Substitutions in a minibinder against the copper chaperone PCu(A)C

The target is the copper chaperone PCu(A)C from Pseudomonadota, with this sequence: MGNFLRLFGLLALGLAASSTFAGEAEIQVADPWVQAAPPSAKVLAAYLEIKNNGEKPQTLAEITSPVFGQVEIHRTTTRGNIARMEHLKELVIPPRSSVAIKPGGMHLMLMGGKNPLRAGDQVPMTLIFKNGEKIAISAAVRSMQEEDAGNSQHADHSKHQHH

The starting binder has this sequence: MKTLFEKIFGLDEDELVKLPKKERLEVLNKLYKEKLGIEDISEKFGFDGGKPLSSKNASIEIDISKFTDNAPDRDQFFIEIYYLLKF

Predicted structure:
């Protein structure tokens, strides 16, 4: 009878050891991607999310890429029918929060591309924070949405369903 | 495939980048007036002769009431205009 409590205690310790946040980075970048554009475009937009798991605000000061000459952070705000886009010299990520760089809100402007990009290509970028921390990422180039009929194909994923 | 800029104006940015900045701004003003009814793009964009009006802000203001509600296409349109005004 007295030995059952000791066995349960060992099991509880085993479960507590499965706490999973050991090794999670203070700054995490999620879902980095570049919007494809026609070959004539001189500039591209990119998007990502930055999560700050730390207790202090972190300031993104610069983004670089070996395949682009310059990267800028832009924010678009809308009041009525007027949209205003502005260059941000830096971006603050508050403690214990996320900032999304996503279409219609913020974007990265990629300038001076060295090679044409195609959907599925990977764009290396480095996020440089004011404290000197650097985070390397790889952003996938996504195809442009086609609005013309007949260009949507479901060959690999359409096991189904309709149509 | 064409960007929203190319669809609206019937030009790509290569044709405009070849112009000197002053002439490029004049062409952009004409195109915006003809296609979008905007009378003075320099005043709307906060640029003066291809430079920001404020040293801390390079900004662009556009009436989006006539645009499709496709956010990536609007972002691409903004960065293309920004590029033409900046470089």
């Amino acid at each position: 009878m007295g030995n059952f409590l000791r066995l349960f205690g060992l099991l509880a310790l085993g479960l507590a050891a499965s706490s999973t946040f050991a090794g999670e980075a203070e700054i995490q970048v999620a879902d980095p991607w570049v919007q494809a554009a026609p070959p004539s475009a001189k500039v591209l937009a990119a998007y990502l999310e930055i999560k700050n798991n730390g207790e202090k605000p972190q300031t993104l000061a610069e983004i670089t890429s070996p395949v682009f000459g310059q990267v800028e952070i832009h924010r678009t705000t809308t009041r009525g029918n007027i949209a205003r886009m502005e260059h941000l010299k830096e971006l603050v990520i508050p403690p214990r929060s996320s900032v999304a760089i996503k279409p219609g809100g913020m974007h990265l402007m990629l300038m001076g591309g060295k090679n044409p990009l195609r959907a599925g290509d990977q764009v290396p970028m480095t996020l440089i924070f004011k404290n000197g921390e650097k985070i390397a990422i790889s952003a996938a180039v996504r195809s442009m949405q086609e609005e013309d009929a007949g260009n949507s194909q479901h060959a690999d994923h359409s096991k189904h369903q309709h149509h | 495939m064409k960007t929203l800029f190319e669809k609206i104006f019937g030009l790509d940015e290569d044709e405009l980048v070849k112009l000197p900045k002053k002439e490029r701004l004049e062409v952009l003003n004409k195109l915006y007036k003809e296609k979008l009814g905007i009378e003075d793009i320099s005043e709307k964009f906060g640029f003066d002769g291809g430079k920001p009006l404020s040293s801390k802000n390079a900004s662009i203001e556009i009436d989006i009431s006539k645009f499709t509600d496709n956010a990536p296409d609007r972002d691409q349109f903004f960065i293309e205009i920004y590029y033409l005004l900046k470089f």

All structures and effects on binding described here come from computed models of the complex, and none has been measured.

The first mutant carries E80D, in the binder's C-terminal helix, where E80 only grazes target A41 and V43. The substitution is predicted to have a neutral influence on binding, and the starting design remains the running best. D80 keeps a faint contact with V43. Shortening the side chain while preserving its charge probably matters little where so little is touched.

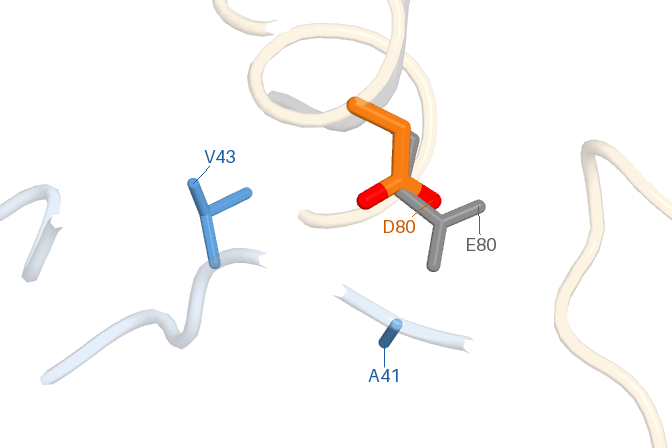
Binder E80D beside target A41 and V43, with the old side chain in gray, the new one in orange and target residues in blue. Here and below, any dashes link polar atoms that lie close in one sampled model; the text counts only contacts that most of the models share.

I60K/D75V alters two regions of the binder. I60, in the strand, shares a backbone hydrogen bond with target M85. D75, in the C-terminal helix, hydrogen-bonds to target Y47 and the backbone of G104, and rests against P103 and H107. Following these substitutions, the binder is predicted to bind more weakly, and neither is kept. K60 loses the backbone bond and merely brushes target I82 and A83, while V75 retains only H107. Valine has no polar side-chain atoms to replace those of aspartate, but either substitution could be responsible.

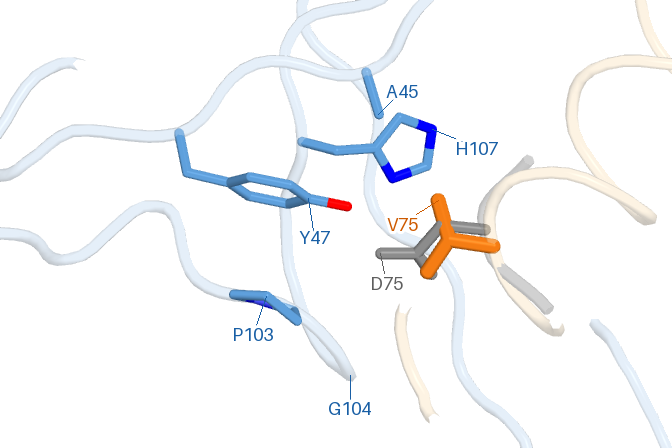
Binder D75V with target A45, Y47, P103, G104 and H107.

S59E replaces a serine just before the binder's strand that hydrogen-bonds to target R84 and lies against both R84 and E86. All told, the variant is expected to bind about as well as the running best, which stays unchanged. E59 forms a salt bridge with R84 but also brings its negative charge close to E86. The attraction and repulsion may roughly cancel.

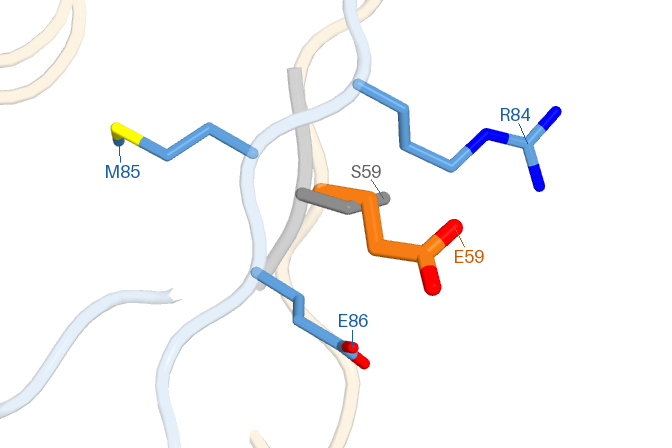
Binder S59E with target R84, M85 and E86.

D75S changes only the binder aspartate that bonds to target Y47 and G104 and touches P103 and H107. In the prediction, it strongly disfavors binding and is discarded. The mutant has no reliable bound arrangement, so its contacts cannot be described. Serine is polar but shorter and uncharged, which suggests that this site needs the reach and hydrogen-bond acceptors of the carboxylate.

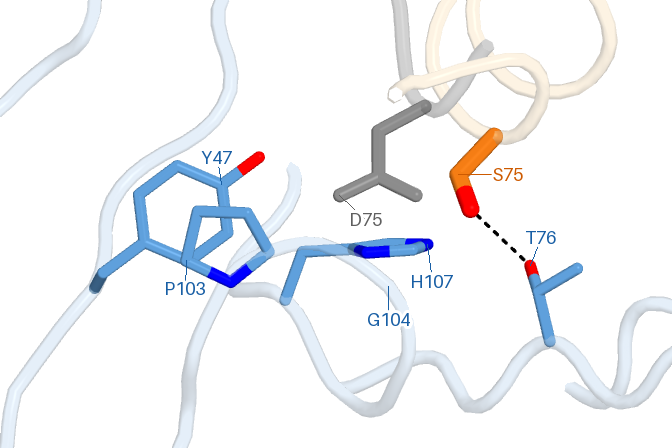
Binder D75S with target Y47, T76, P103, G104 and H107.

E13L lies in the binder's second helix, where E13 leans on target K42 and hydrogen-bonds to its backbone. Following E13L, the binder is predicted to bind more strongly, and this mutant becomes the running best. L13 settles against target S40, and binder T3 gains contact with A41. A nonpolar contact may be worth more here than a hydrogen bond for which water competes, particularly as binder D14 already supplies a counter-charge for K42.

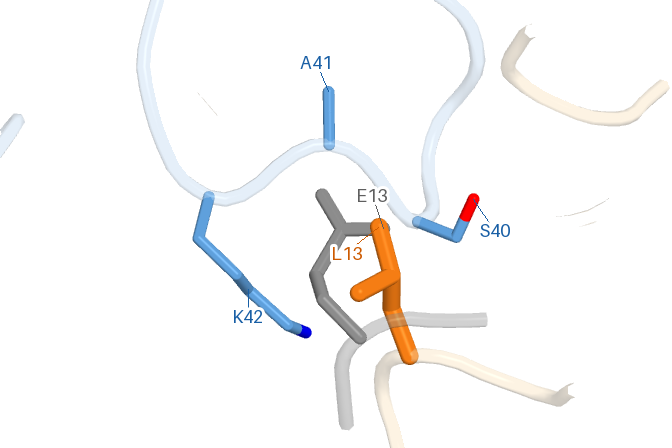
Binder E13L with target S40, A41 and K42.

R74K/F78L falls within the binder's C-terminal helix. R74 has no consistent contact with the target, whereas F78 rests on target A83 and M85. Overall, the variant is predicted to bind more strongly, and both substitutions join E13L in the running best. K74 also stays clear of the target, and L78 lightly touches T76, A83 and M85. Binder I60 now nestles against M85, and E61 gains a salt bridge with R84. The smaller leucine may let the neighboring strand sit better, although the two substitutions are not tested separately.

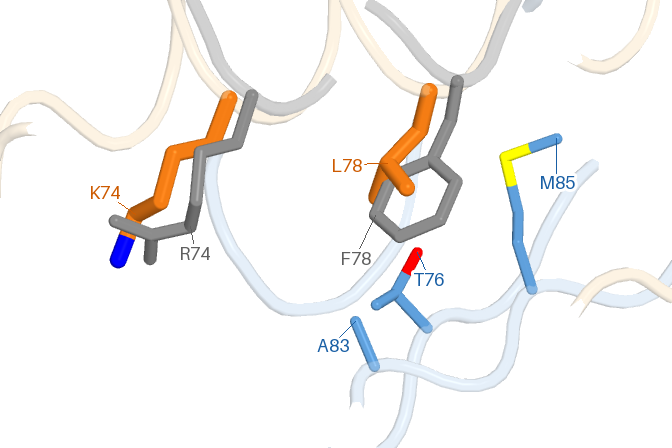
Binder R74K/F78L with target T76, A83 and M85.

A58L/Y82V changes a binder loop alanine that skims target M85, E86 and H87, and a helical tyrosine that hydrogen-bonds to target E72 and lies against H74, M85 and M109. The pair is predicted to disfavor binding and is dropped. L58 makes only glancing contacts with target A83, R84 and M85. V82 keeps the two methionines but loses E72 and H74, and binder I64 loses its backbone bond to N81. The missing ring and hydroxyl are a plausible cause, though A58L may contribute.

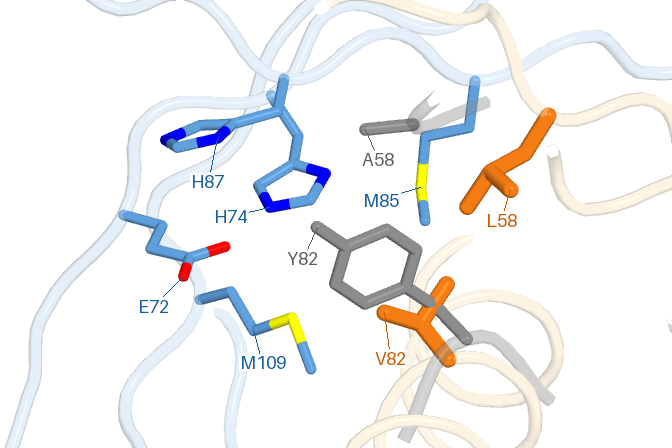
Binder A58L/Y82V with target E72, H74, M85, H87 and M109.

D14L replaces the aspartate in the binder's second helix that forms a salt bridge with target K42. With this substitution, modelled binding is weaker, and the running best keeps D14. L14 lies against S40 and K42 but cannot pair with the lysine's charge, and binder I64 loses its hold on target N81 and A83. The same leucine that suits position 13 thus fares differently one residue along, probably because it removes a charge pair.

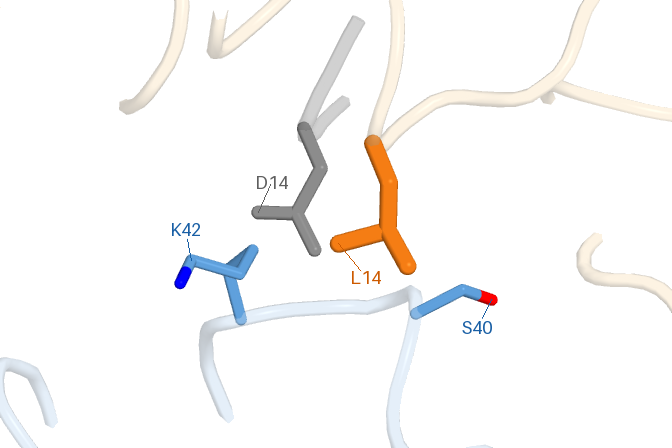
Binder D14L with target S40 and K42.

S55A/I79A pairs a binder loop serine that just reaches target K89 with a helical isoleucine surrounded by target V43, L44, A45, M85, H107 and M109. All told, the variant is expected to bind more weakly, and it is set aside. A55 has no lasting target contact, and A79 reaches only V43 and M109. Alanine probably leaves this largely hydrophobic pocket underfilled, though an effect of S55A cannot be excluded.

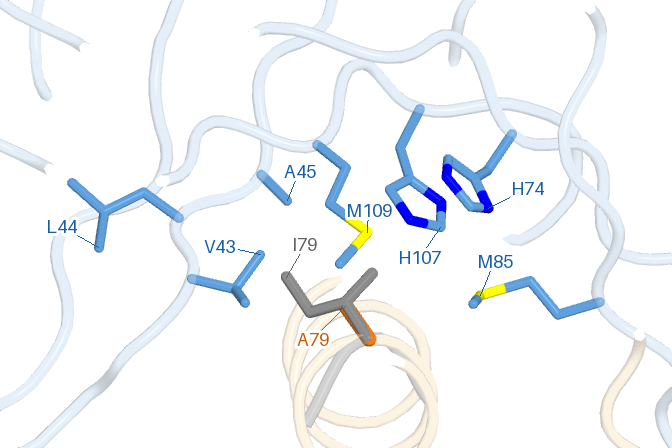
Binder I79A with target V43, L44, A45, H74, M85, H107 and M109.

P72V/Y82L replaces a proline early in the binder's C-terminal helix, in contact with target Q35 and P103, along with the tyrosine that meets target E72, H74, M85 and M109. These substitutions disfavor binding in the model and are not retained. V72 preserves both of the proline's contacts, while L82, like valine before it, keeps the methionines and loses E72 and H74. This recurring loss points toward position 82, although removing the proline could also affect the helix.

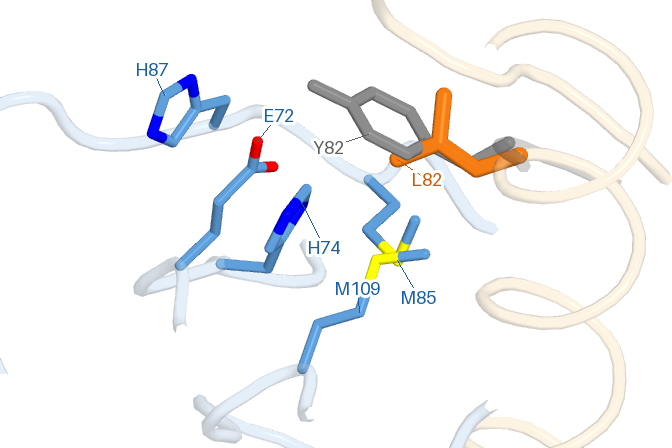
Binder Y82L with target E72, H74, M85, H87 and M109.

Y32F removes a hydroxyl in the binder's third helix, from a residue with no regular target contact. Following Y32F, the binder is predicted to bind more strongly, and the substitution is added to the running best. F32 does not engage the target either. Elsewhere, binder T3, V17 and S59 gain contact with target A41, K42 and R84, respectively, while L13 leaves K42 and I64 loses its backbone bond to N81. These shifts do not clearly explain the gain, which may arise indirectly through the binder's own packing.

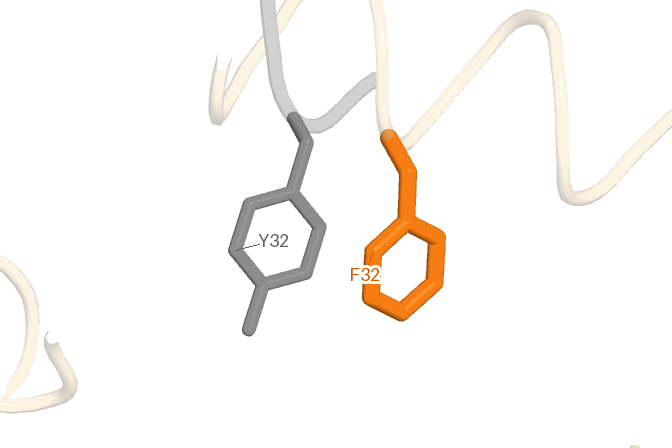
Binder Y32F, with no target residue near enough to be drawn.

I60N/D75T changes the binder isoleucine whose backbone pairs with target M85 and the aspartate that bonds to target Y47 and G104 beside H107. Taken together, the substitutions are predicted to make binding much weaker, and both are discarded. N60 keeps the backbone pairing and adds another hydrogen bond to the M85 backbone. T75 touches H107 but makes neither of the aspartate's bonds. This agrees with a need for the carboxylate, but the mutant cannot apportion the loss between the two positions.

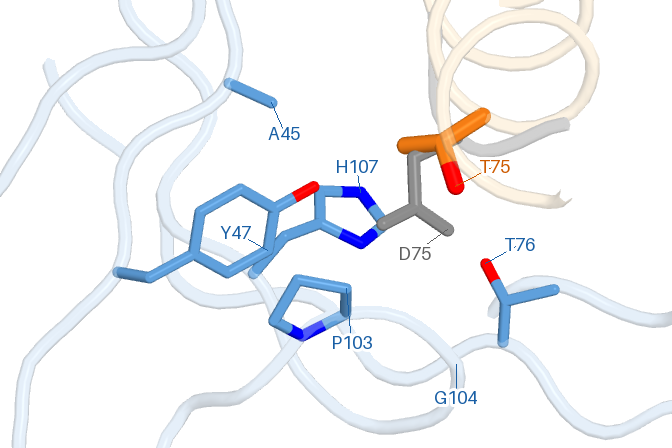
Binder D75T with target A45, Y47, T76, P103, G104 and H107.

Y82F removes just the hydroxyl from the binder tyrosine that bonds to target E72 and rests against H74, M85 and M109. The substitution is predicted to disfavor binding, so Y82 stays. F82 preserves the contacts with H74 and both methionines, and only the bond to E72 disappears. That bond therefore seems to matter in its own right, consistent with its absence from the valine and leucine mutants too.

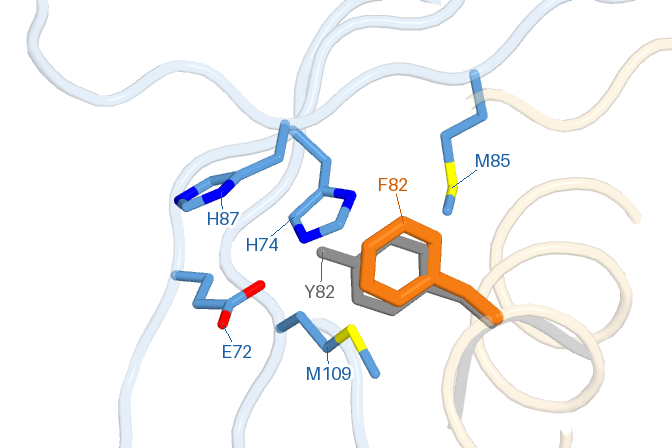
Binder Y82F with target E72, H74, M85, H87 and M109.

I60N is next made alone, at the binder strand residue that shares a backbone hydrogen bond with target M85. Following this change, computed binding is far weaker, and the running best is unaltered. N60 has no persistent target contact, and binder S59 and I79 lose their packing against R84 and M85, respectively. Since the mutants with lysine or asparagine here all fare worse, a hydrophobic side chain may be needed to hold the strand in place. The large loss with I60N/D75T consequently cannot be assigned to threonine alone.

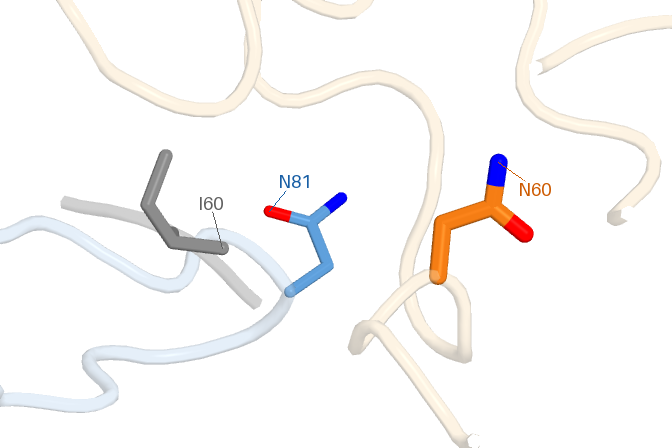
Binder I60N with target N81, the old binder overlaid on the new pose.

D63Y puts an aromatic ring just after the binder's strand, where D63 touches target N81. All told, the variant is predicted to bind much more weakly and is not carried forward. Y63 finds no stable partner on the target. Binder S59 and E61 lose their packing against R84, and D75 loses H107. Such dispersed losses suggest that the bulky residue disturbs how the binder sits, though the contacts do not show why.

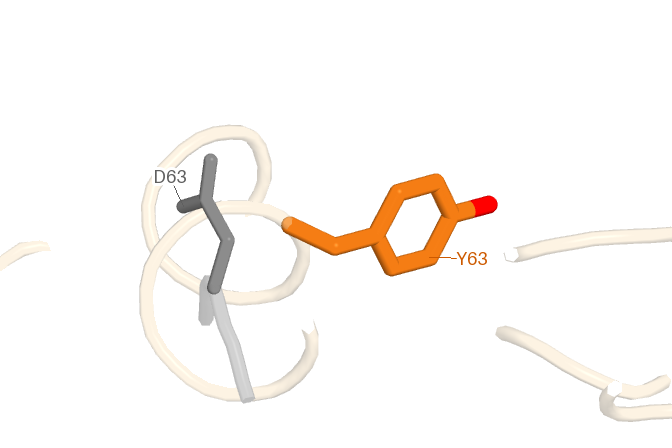
Binder D63Y, the old binder overlaid on the new pose, with no target residue near enough to be drawn.

I64F enlarges a binder loop residue that lies against target A83. The substitution is predicted to disfavor binding and is left out. F64 keeps A83 and makes a backbone hydrogen bond with N81, and binder A58 gains one with H87. However, binder D63 loses N81, and A71 and P72 both lose P103. The ring may shift the binder so that gains along the strand come at the expense of the helix.

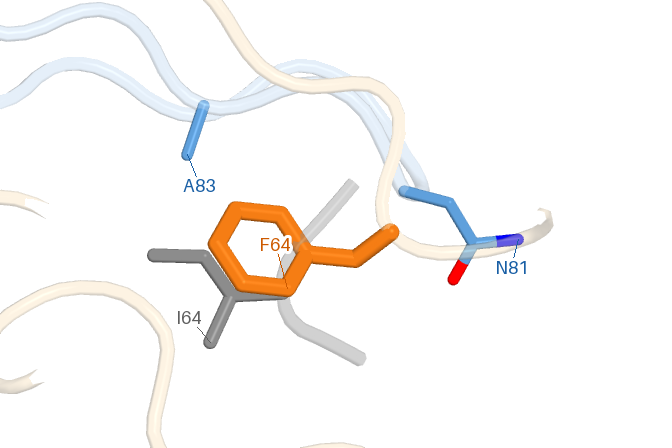
Binder I64F with target N81 and A83.

The best design overall is E13L/Y32F/R74K/F78L, which has a confidently modelled interface and is predicted to bind far better than the starting binder. Its sequence is: MKTLFEKIFGLDLDELVKLPKKERLEVLNKLFKEKLGIEDISEKFGFDGGKPLSSKNASIEIDISKFTDNAPDKDQFLIEIYYLLKF

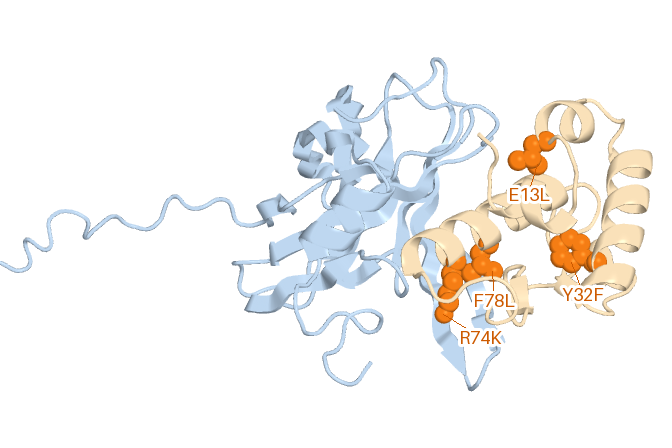
The final complex, with the target in pale blue, the binder in pale orange and side chains that differ from the start as orange spheres.

Against this target, the predictions favor a helix that combines hydrophobic packing with precisely placed polar groups. Binder position 75 favors aspartate, bonded to target Y47 and the G104 backbone, and position 82 favors tyrosine, whose hydroxyl reaches target E72. Between them, position 79 appears to need a substantial hydrophobic side chain such as isoleucine for the pocket around target V43, L44, A45 and M109. Leucine suits position 78, at least alongside K74.

The predictions also favor a binder strand paired backbone to backbone with target A83 and M85, with isoleucine at position 60. Near target S40 and K42, they prefer leucine at binder position 13 and an acidic residue at 14, while away from the interface phenylalanine is preferred to tyrosine at 32. Positions 59 and 80 tolerate the acidic substitutions tried, without benefit. The changes to avoid are polar residues at 60, aromatic bulk at 63 or 64, and any that sacrifice the charge pair at 14, the carboxylate at 75 or the hydroxyl at 82.